Designing a minibinder against a Trichococcus EIIA protein

The target is phosphoenolpyruvate-dependent sugar phosphotransferase system EIIA 2 from Trichococcus, or possibly one domain of it.

Target sequence: MLRRTRDLNKLQAAIDNSENSCRSGAIQLFNPDHFYYINEPMTKEDLLQRMVGNLVNDHYAPDTFLASIMEREKLGQTNLNNMLAIPHPMSLMALESVIPVAVIPEGIDWGDGHSVKFVFLLSITKQDYENTDYFYDLLLELMDQTEKQEQILNNPSFNHFMAVIENLTVVS

Starting binder: MVSKSEDGKGAVLIMKKLLSHLEKRKSNSSSTDDKIIEKVIKELEILIKNFEGVLKEVAKEEAKQ

Computed backbone of the complex, before any changes:
């Protein structure tokens, strides 16, 4: 099941790239099998362990990925503001590109008195890194649009998340 | 285990790309949001400088082999 879903997403990403759509390629980095709605208390460490554990199980990332992410977290914060965080590893070591998303309406402590409600884990291969510009544009647009954030928080399904995200790309 | 000098290059690249996008967005914005973006930019610049400094020291130690 998970392998078949990953194979379909991989095929769609390749088709979008051949059609020269950076926007479609960035949107294909989101995957329903790596989308999390968190409605219970959880630590940053437990969340990252869960998200990365599933990446490793799906062969998107190596066994050393979590250690690399946790090392990066110790060196400095990965939250952009009091709403969004972008945890990432020390090196571009992902095996397949995907951006896991956690939506946490109650918020999660991200350190230094900061709390976030959206976590985008950057699991990007070295090959795909140069093609992530549109993702950063999406991320910063979401950071600025409180109404869109609230729409996702109030109905945190993957399909609704994608619908909101796709509206951001249309406006820009 | 990956060497410490190779560790962190990806994080610096990610932060620099984010910084580039924040700088572009700041030039397109004209409101109170500019102050929030400026704060994030300044914090990223400091973090990148510190990371690059640490990576240089680690690379010097590894080159002693």
């Amino acid at each position: 099941m998970l392998r078949r879903t990953r194979d379909l997403n991989k095929l769609q990403a390749a088709i979008d790239n051949s059609e020269n759509s950076c926007r479609s390629g960035a949107i294909q980095l989101f995957n329903p099998d790596h989308f999390y709605y968190i409605n219970e208390p959880m630590t940053k460490e437990d969340l990252l362990q869960r998200m990365v554990g599933n990446l490793v199980n799906d062969h998107y990332a190596p066994d050393t990925f979590l250690a690399s992410i946790m090392e990066r977290e110790k060196l400095g914060q990965t939250n952009l503001n009091n709403m969004l965080a972008i945890p990432h590893p020390m090196s571009l070591m992902a095996l397949e590109s995907v951006i896991p998303v956690a939506v946490i309406p109650e918020g999660i402590d991200w350190g230094d008195g900061h709390s976030v409600k959206f976590v985008f884990l950057l699991s990007i291969t070295k090959q795909d890194y140069e093609n992530t510009d549109y993702f950063y544009d999406l991320l910063l647009e979401l950071m600025d649009q409180t109404e869109k954030q609230e729409q996702i928080l109030n109905n945190p399904s993957f399909n609704h998340f994608m619908a909101v995200i796709e509206n951001l790309t249309v406006v820009s | 285990m990956v060497s410490k000098s190779e560790d962190g290059k990806g994080a610096v690249l990610i932060m620099k790309k984010l910084l580039s996008h924040l700088e572009k967005r700041k030039s397109n914005s004209s409101s109170t949001d500019d102050k929030i973006i400026e704060k994030v930019i300044k914090e990223l610049e400091i973090l990148i400088k510190n990371f690059e400094g640490v990576l240089k020291e680690v690379a010097k130690e590894e080159a002693k082999q």

All the structures and binding effects described here are computed predictions rather than measurements.

K17→D + L18→W probably impairs binding, going by the prediction. Both substitutions sit in the binder's first helix. K17 lies against target Y129 and Y136 and forms a salt bridge with target D133, whereas aspartate gives up that packing and puts one negative charge beside another. W18 keeps the leucine's contacts with target L80 and Y136 and also reaches I86 and L139. I suspect the aspartate, though the two effects can't be separated. The starting design remains the incumbent, meaning the best so far.

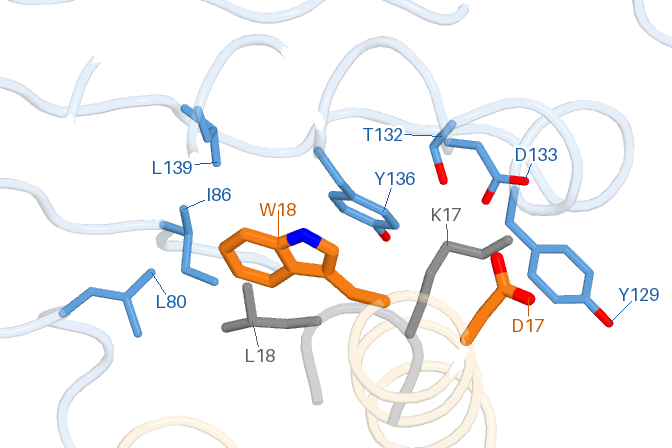
K17→D + L18→W near target L80, D133 and Y136, with old side chains gray, new ones orange and target residues blue. In every panel, a dashed line is a polar contact in that particular model; the text goes by what most predictions agree on, which may be fewer bonds.

The way I see it, K17→A + L22→R is a predicted loss for binding. The mutant can't be placed reliably, so I can only reason from the old contacts. Alanine is probably too short to cover target Y129 and Y136, and arginine brings a charge to where binder L22 meets the nonpolar target L140. Neither is kept.

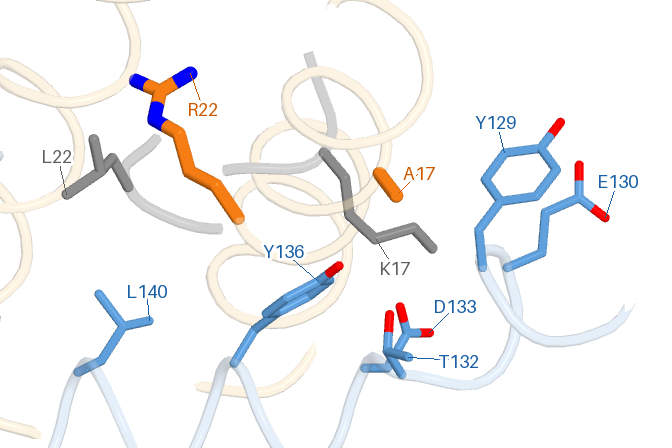
K17→A + L22→R with target Y129, D133, Y136 and L140.

For the K24→E + F51→K mutant, predicted affinity declines sharply, and the incumbent stays. Binder K24 only grazes target D137, while F51, in the second helix, rests on target R72 and L75. There is no trustworthy model of the new complex, but trading a ring for a positive charge next to an arginine looks like the costlier change.

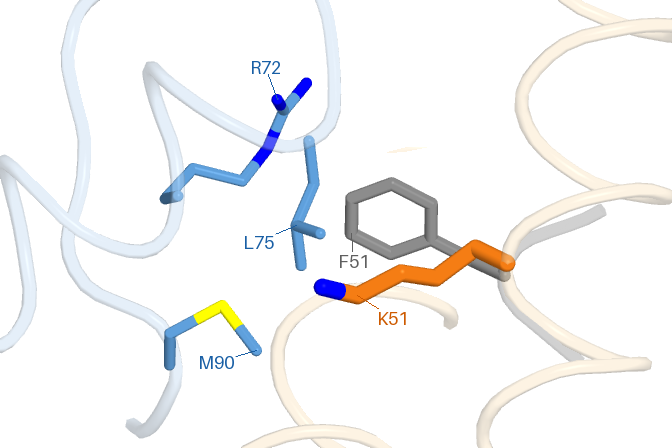
F51→K overlaid on the earlier design's pose, beside target R72, L75 and M90.

E6→T + L47→Y probably makes no difference to modelled binding. Either residue at binder position 6 hardly reaches target S91. In the second helix, L47 brushes target R72, L75, G76 and Q77, and tyrosine settles against G76. That spot seems to accept a larger side chain without rewarding it, and the pair isn't carried forward.

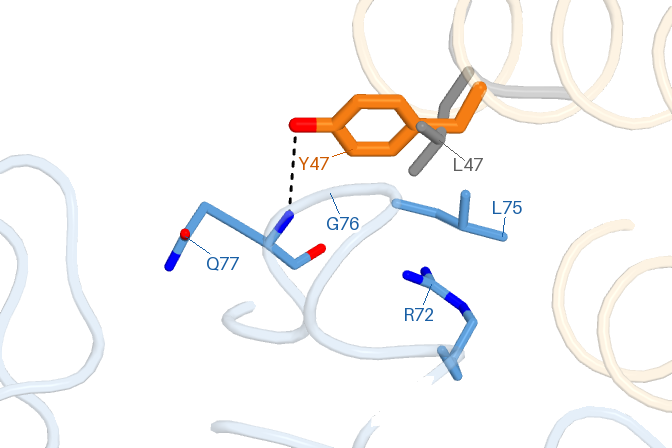
L47→Y with target R72, L75, G76 and Q77.

As I read the prediction, L18→K + R25→Q is a large loss for binding. Binder L18 sits against target L80 and Y136, a greasy setting for a lysine. Further along that helix, R25 pairs with target E141 and D144, salt bridges that neutral glutamine cannot make. The mutant's placement is uncertain and either change could be responsible, so the incumbent stands with that question open.

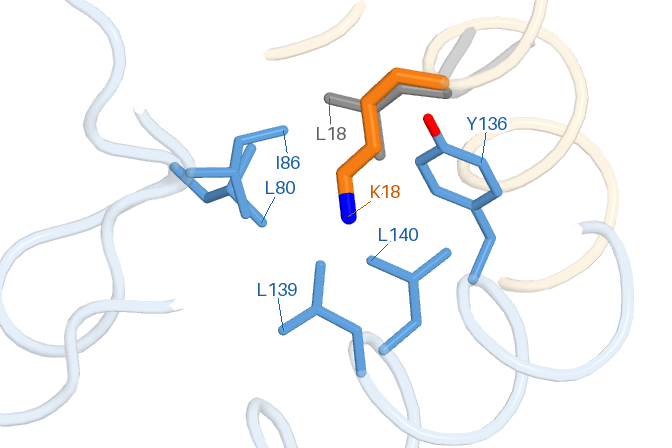
L18→K overlaid on the earlier design's pose, among target L80, I86, Y136 and L139.

For the D7→H + L18→F mutant, predicted affinity improves greatly. F18 retains target L80 and Y136 and extends to I86 and L139, which suggests that the ring fills a hydrophobic pocket more completely than leucine does. Binder H7 also leans on target M90, which the aspartate only skimmed, so the credit may be shared. This becomes the incumbent.

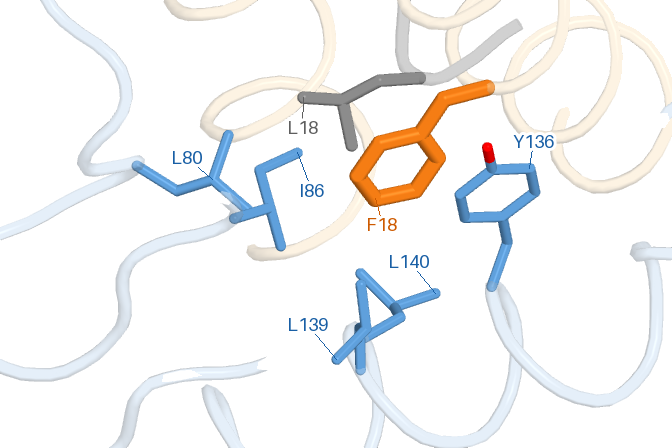
L18→F with target L80, I86, Y136 and L139.

G10→I + M15→Q probably impairs binding severely, according to the model, and is dropped. In the incumbent's first helix, G10 makes a backbone-to-backbone hydrogen bond with target M90, and M15 touches target H88. No dependable pose emerges for the mutant. My guess is that branched isoleucine obstructs the close backbone approach, while glutamine offers H88 a more polar surface to pack against.

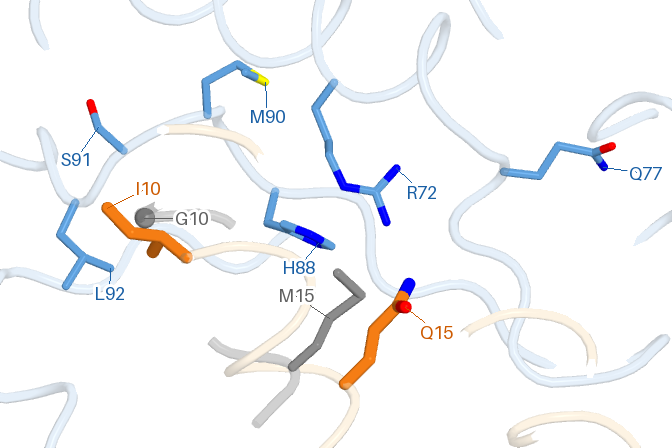
G10→I + M15→Q with target H88, M90, S91 and L92.

To my eye, F18→L + F51→Y is a large predicted loss for binding. Leucine at binder position 18 no longer reaches target L139, and Y51 keeps target L75 and M90 but loses R72. The whole binder also shifts, shedding contacts with target E71, H88 and E130. An underfilled pocket and an awkward new hydroxyl are both plausible causes. The incumbent keeps both phenylalanines.

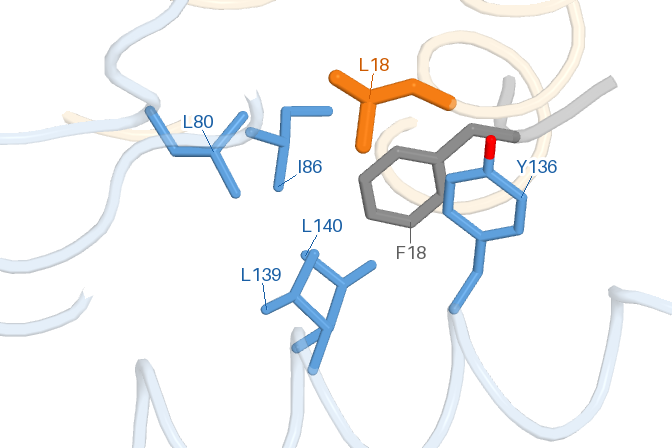
F18→L with target L80, I86, Y136 and L139.

For the H7→Q + I36→F mutant, computed affinity improves. In the binder's second helix, I36 packs only against target D144, while phenylalanine spreads across N81, L140, M143 and D144. Binder K39 and E43 also gain hydrogen bonds to target N81. Since Q7 retains only glancing contact with target M90, I infer that the new ring is the likelier contributor. Both substitutions enter the incumbent.

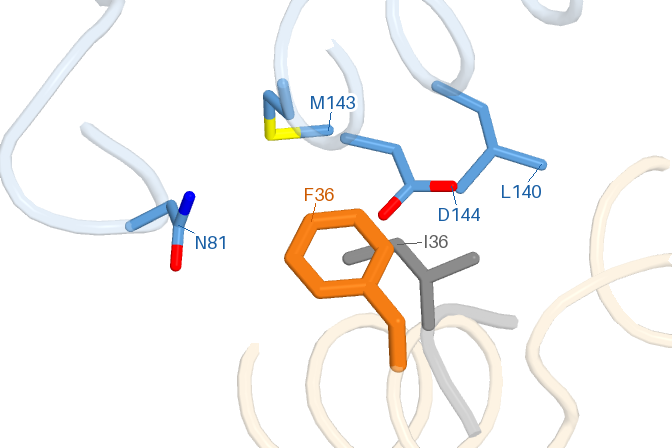
I36→F with target N81, L140, M143 and D144.

K17→F + H21→N probably leaves predicted binding unchanged. Binder F17 gives up the salt bridge to target D133 but lies along E130, T132, D133 and Y136. One turn on, N21 trades some of the histidine's packing for additional hydrogen bonds to target D133 and D137. Gains and losses may cancel, which suggests that this salt bridge is replaceable. The incumbent stays.

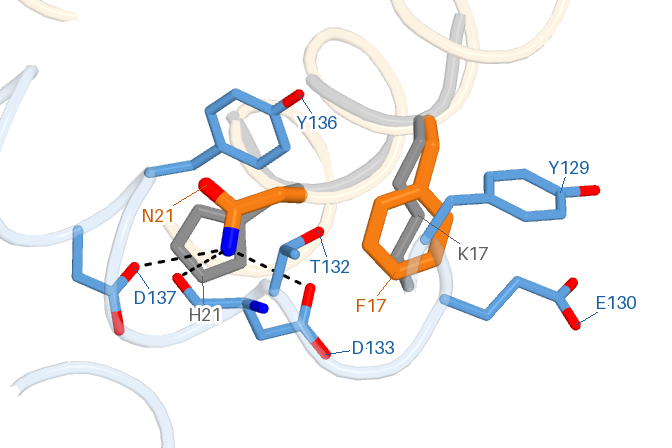
K17→F + H21→N with target E130, T132, D133, Y136 and D137.

The way I see it, A11→L + F51→L is a heavy loss for predicted binding. Binder A11 tucks against target M90 with their backbones hydrogen bonded, so leucine may simply not fit. At binder position 51, leucine lacks the flat face that phenylalanine presents to target R72 and L75. Without a credible pose these remain guesses, and neither substitution survives.

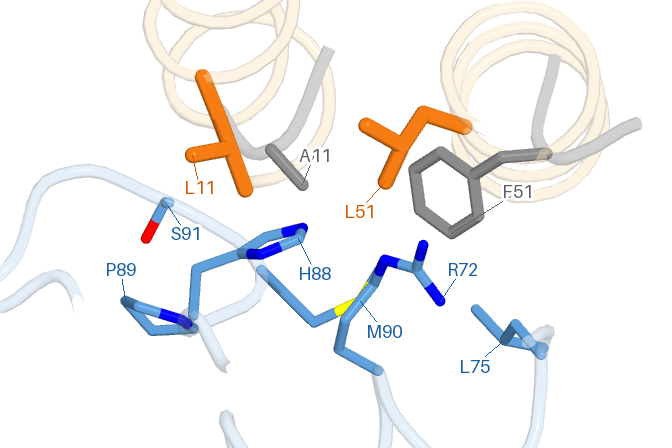
A11→L + F51→L with target R72, L75, H88 and M90.

For the F18→L + L44→F mutant, modelled affinity declines steeply. Binder L18 again falls short of target L139. In the second helix, L44 hardly meets target L80, and phenylalanine there makes only fleeting contact with R72, Q77, L80 and I86. A ring added here apparently can't replace the one removed from the pocket, and the incumbent is unchanged.

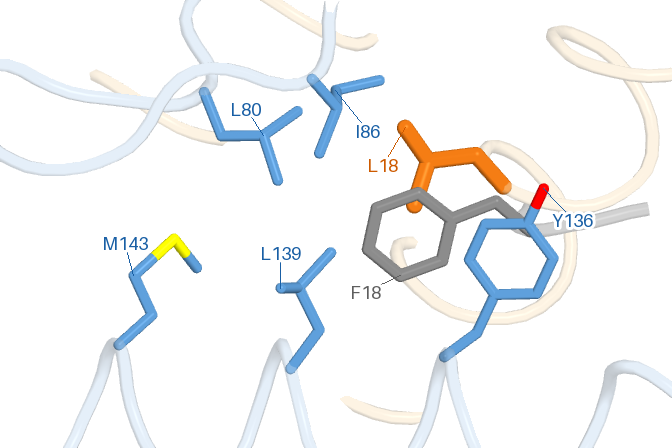
F18→L with target L80, I86, Y136, L139 and M143.

L13→K + K24→E probably makes no difference to computed binding. Binder K13 lies on target Y129 as the leucine did, presumably using its long carbon stem, and a backbone hydrogen bond appears. E24 turns a salt bridge with target D133 into a meeting of like charges. Either the effects offset each other or both first-helix positions are forgiving. The pair is not adopted.

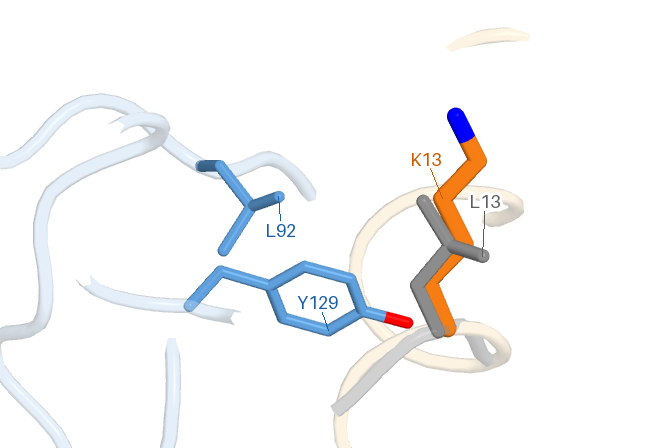
L13→K with target L92 and Y129.

As I read it, A11→S + L47→I is a predicted gain for binding. Binder S11 preserves the backbone hydrogen bond with target M90 and adds hydrogen bonds to R72 and H88. Unlike leucine, serine seems small enough for this tight spot. Binder I47 stays on target Q77 but lets go of L80, so I lean toward the serine as the cause, although it is not tested alone. This mutant is the new incumbent.

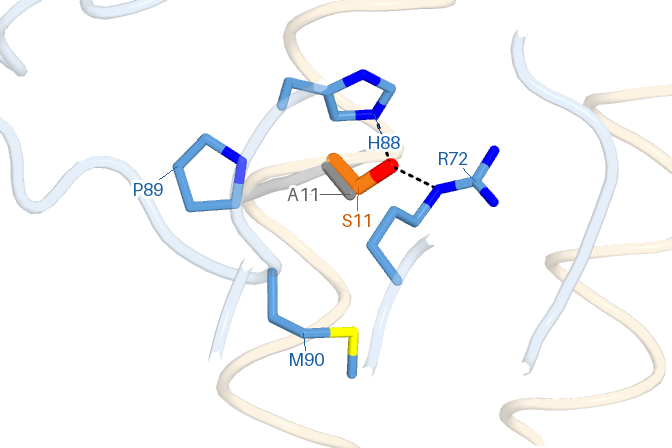
A11→S with target R72, H88, P89 and M90.

For the K4→R + R25→F mutant, expected affinity declines sharply. Near the binder's N-terminus, R4 reproduces the lysine's packing and salt bridge with target E71. F25 lies against target L140, E141 and D144 but forfeits the arginine's salt bridges to D137 and E141. A nonpolar ring among acids is the likelier problem, and the incumbent holds.

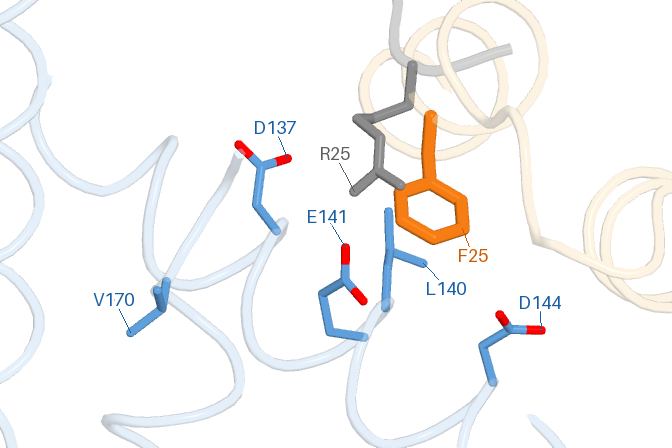
R25→F with target D137, L140, E141 and D144.

F36→Y + V54→L probably impairs binding a great deal, if the prediction holds. Binder position 54 contacts target L75 with either side chain. Y36 hydrogen bonds to target N81 and stays on M143 but leaves L140 and D144, while binder K39 loses its own bond to N81. The hydroxyl may draw the ring away from its hydrophobic seat. Both substitutions are discarded.

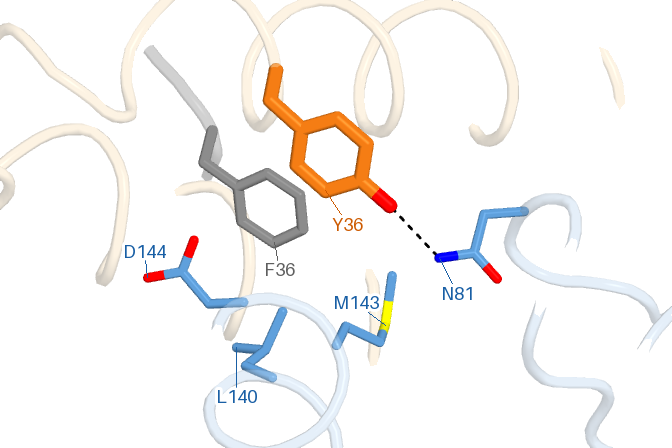
F36→Y with target N81, L140, M143 and D144.

To my eye, F36→H + F51→R is a large loss for modelled binding. Binder H36 holds on to target N81 alone, abandoning L140, M143 and D144. R51 still touches target L75 and M90 but no longer R72, which may repel it. Both changes make a nonpolar contact more polar, so either could do the damage, and the incumbent remains.

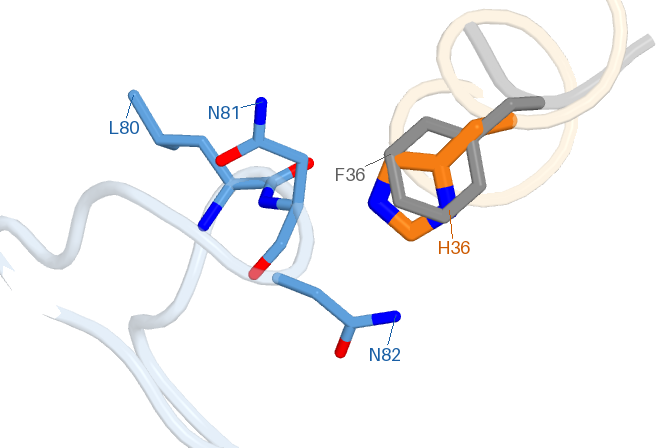
F36→H with the old binder overlaid on the new pose, near target L80, N81 and N82.

The best design overall is therefore the one reached with A11→S + L47→I. Relative to the start it carries D7→Q + A11→S + L18→F + I36→F + L47→I, and it is predicted to bind far better, with a confidently modelled interface.

Final binder: MVSKSEQGKGSVLIMKKFLSHLEKRKSNSSSTDDKFIEKVIKELEIIIKNFEGVLKEVAKEEAKQ

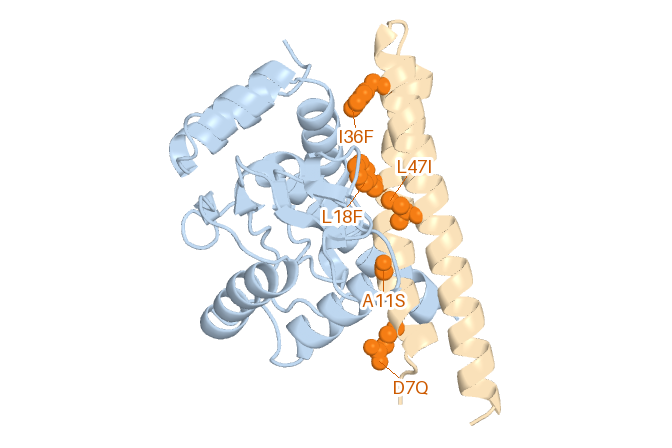
The whole final complex, with the target pale blue, the binder pale orange and side chains that differ from the start as orange spheres.

What the predictions favor against this target is a hydrophobic interface built on phenylalanines, bearing in mind that every substitution is tested with a partner. Binder F18 fills the pocket of target L80, I86, Y136 and L139. Binder F36 covers target L140 and M143, and F51 rests on target R72, L75 and M90. Near the target's H88 to M90 loop, the predictions favor small binder residues: glycine at 10 for the backbone approach, and serine at 11 for hydrogen bonds to target R72 and H88.

Along the target's acidic helix, they favor arginine at binder position 25, facing D137 and E141, a hydrogen-bonding residue at 21, and something at 17 large enough to pack, either lysine or phenylalanine. Binder positions 6, 13, 24 and 47 look more tolerant. The predictions argue against bulk at 10 or 11, aspartate or alanine at 17, leucine or lysine at 18, losing the charge at 25, polar rings at 36, and any of the tested replacements for F51.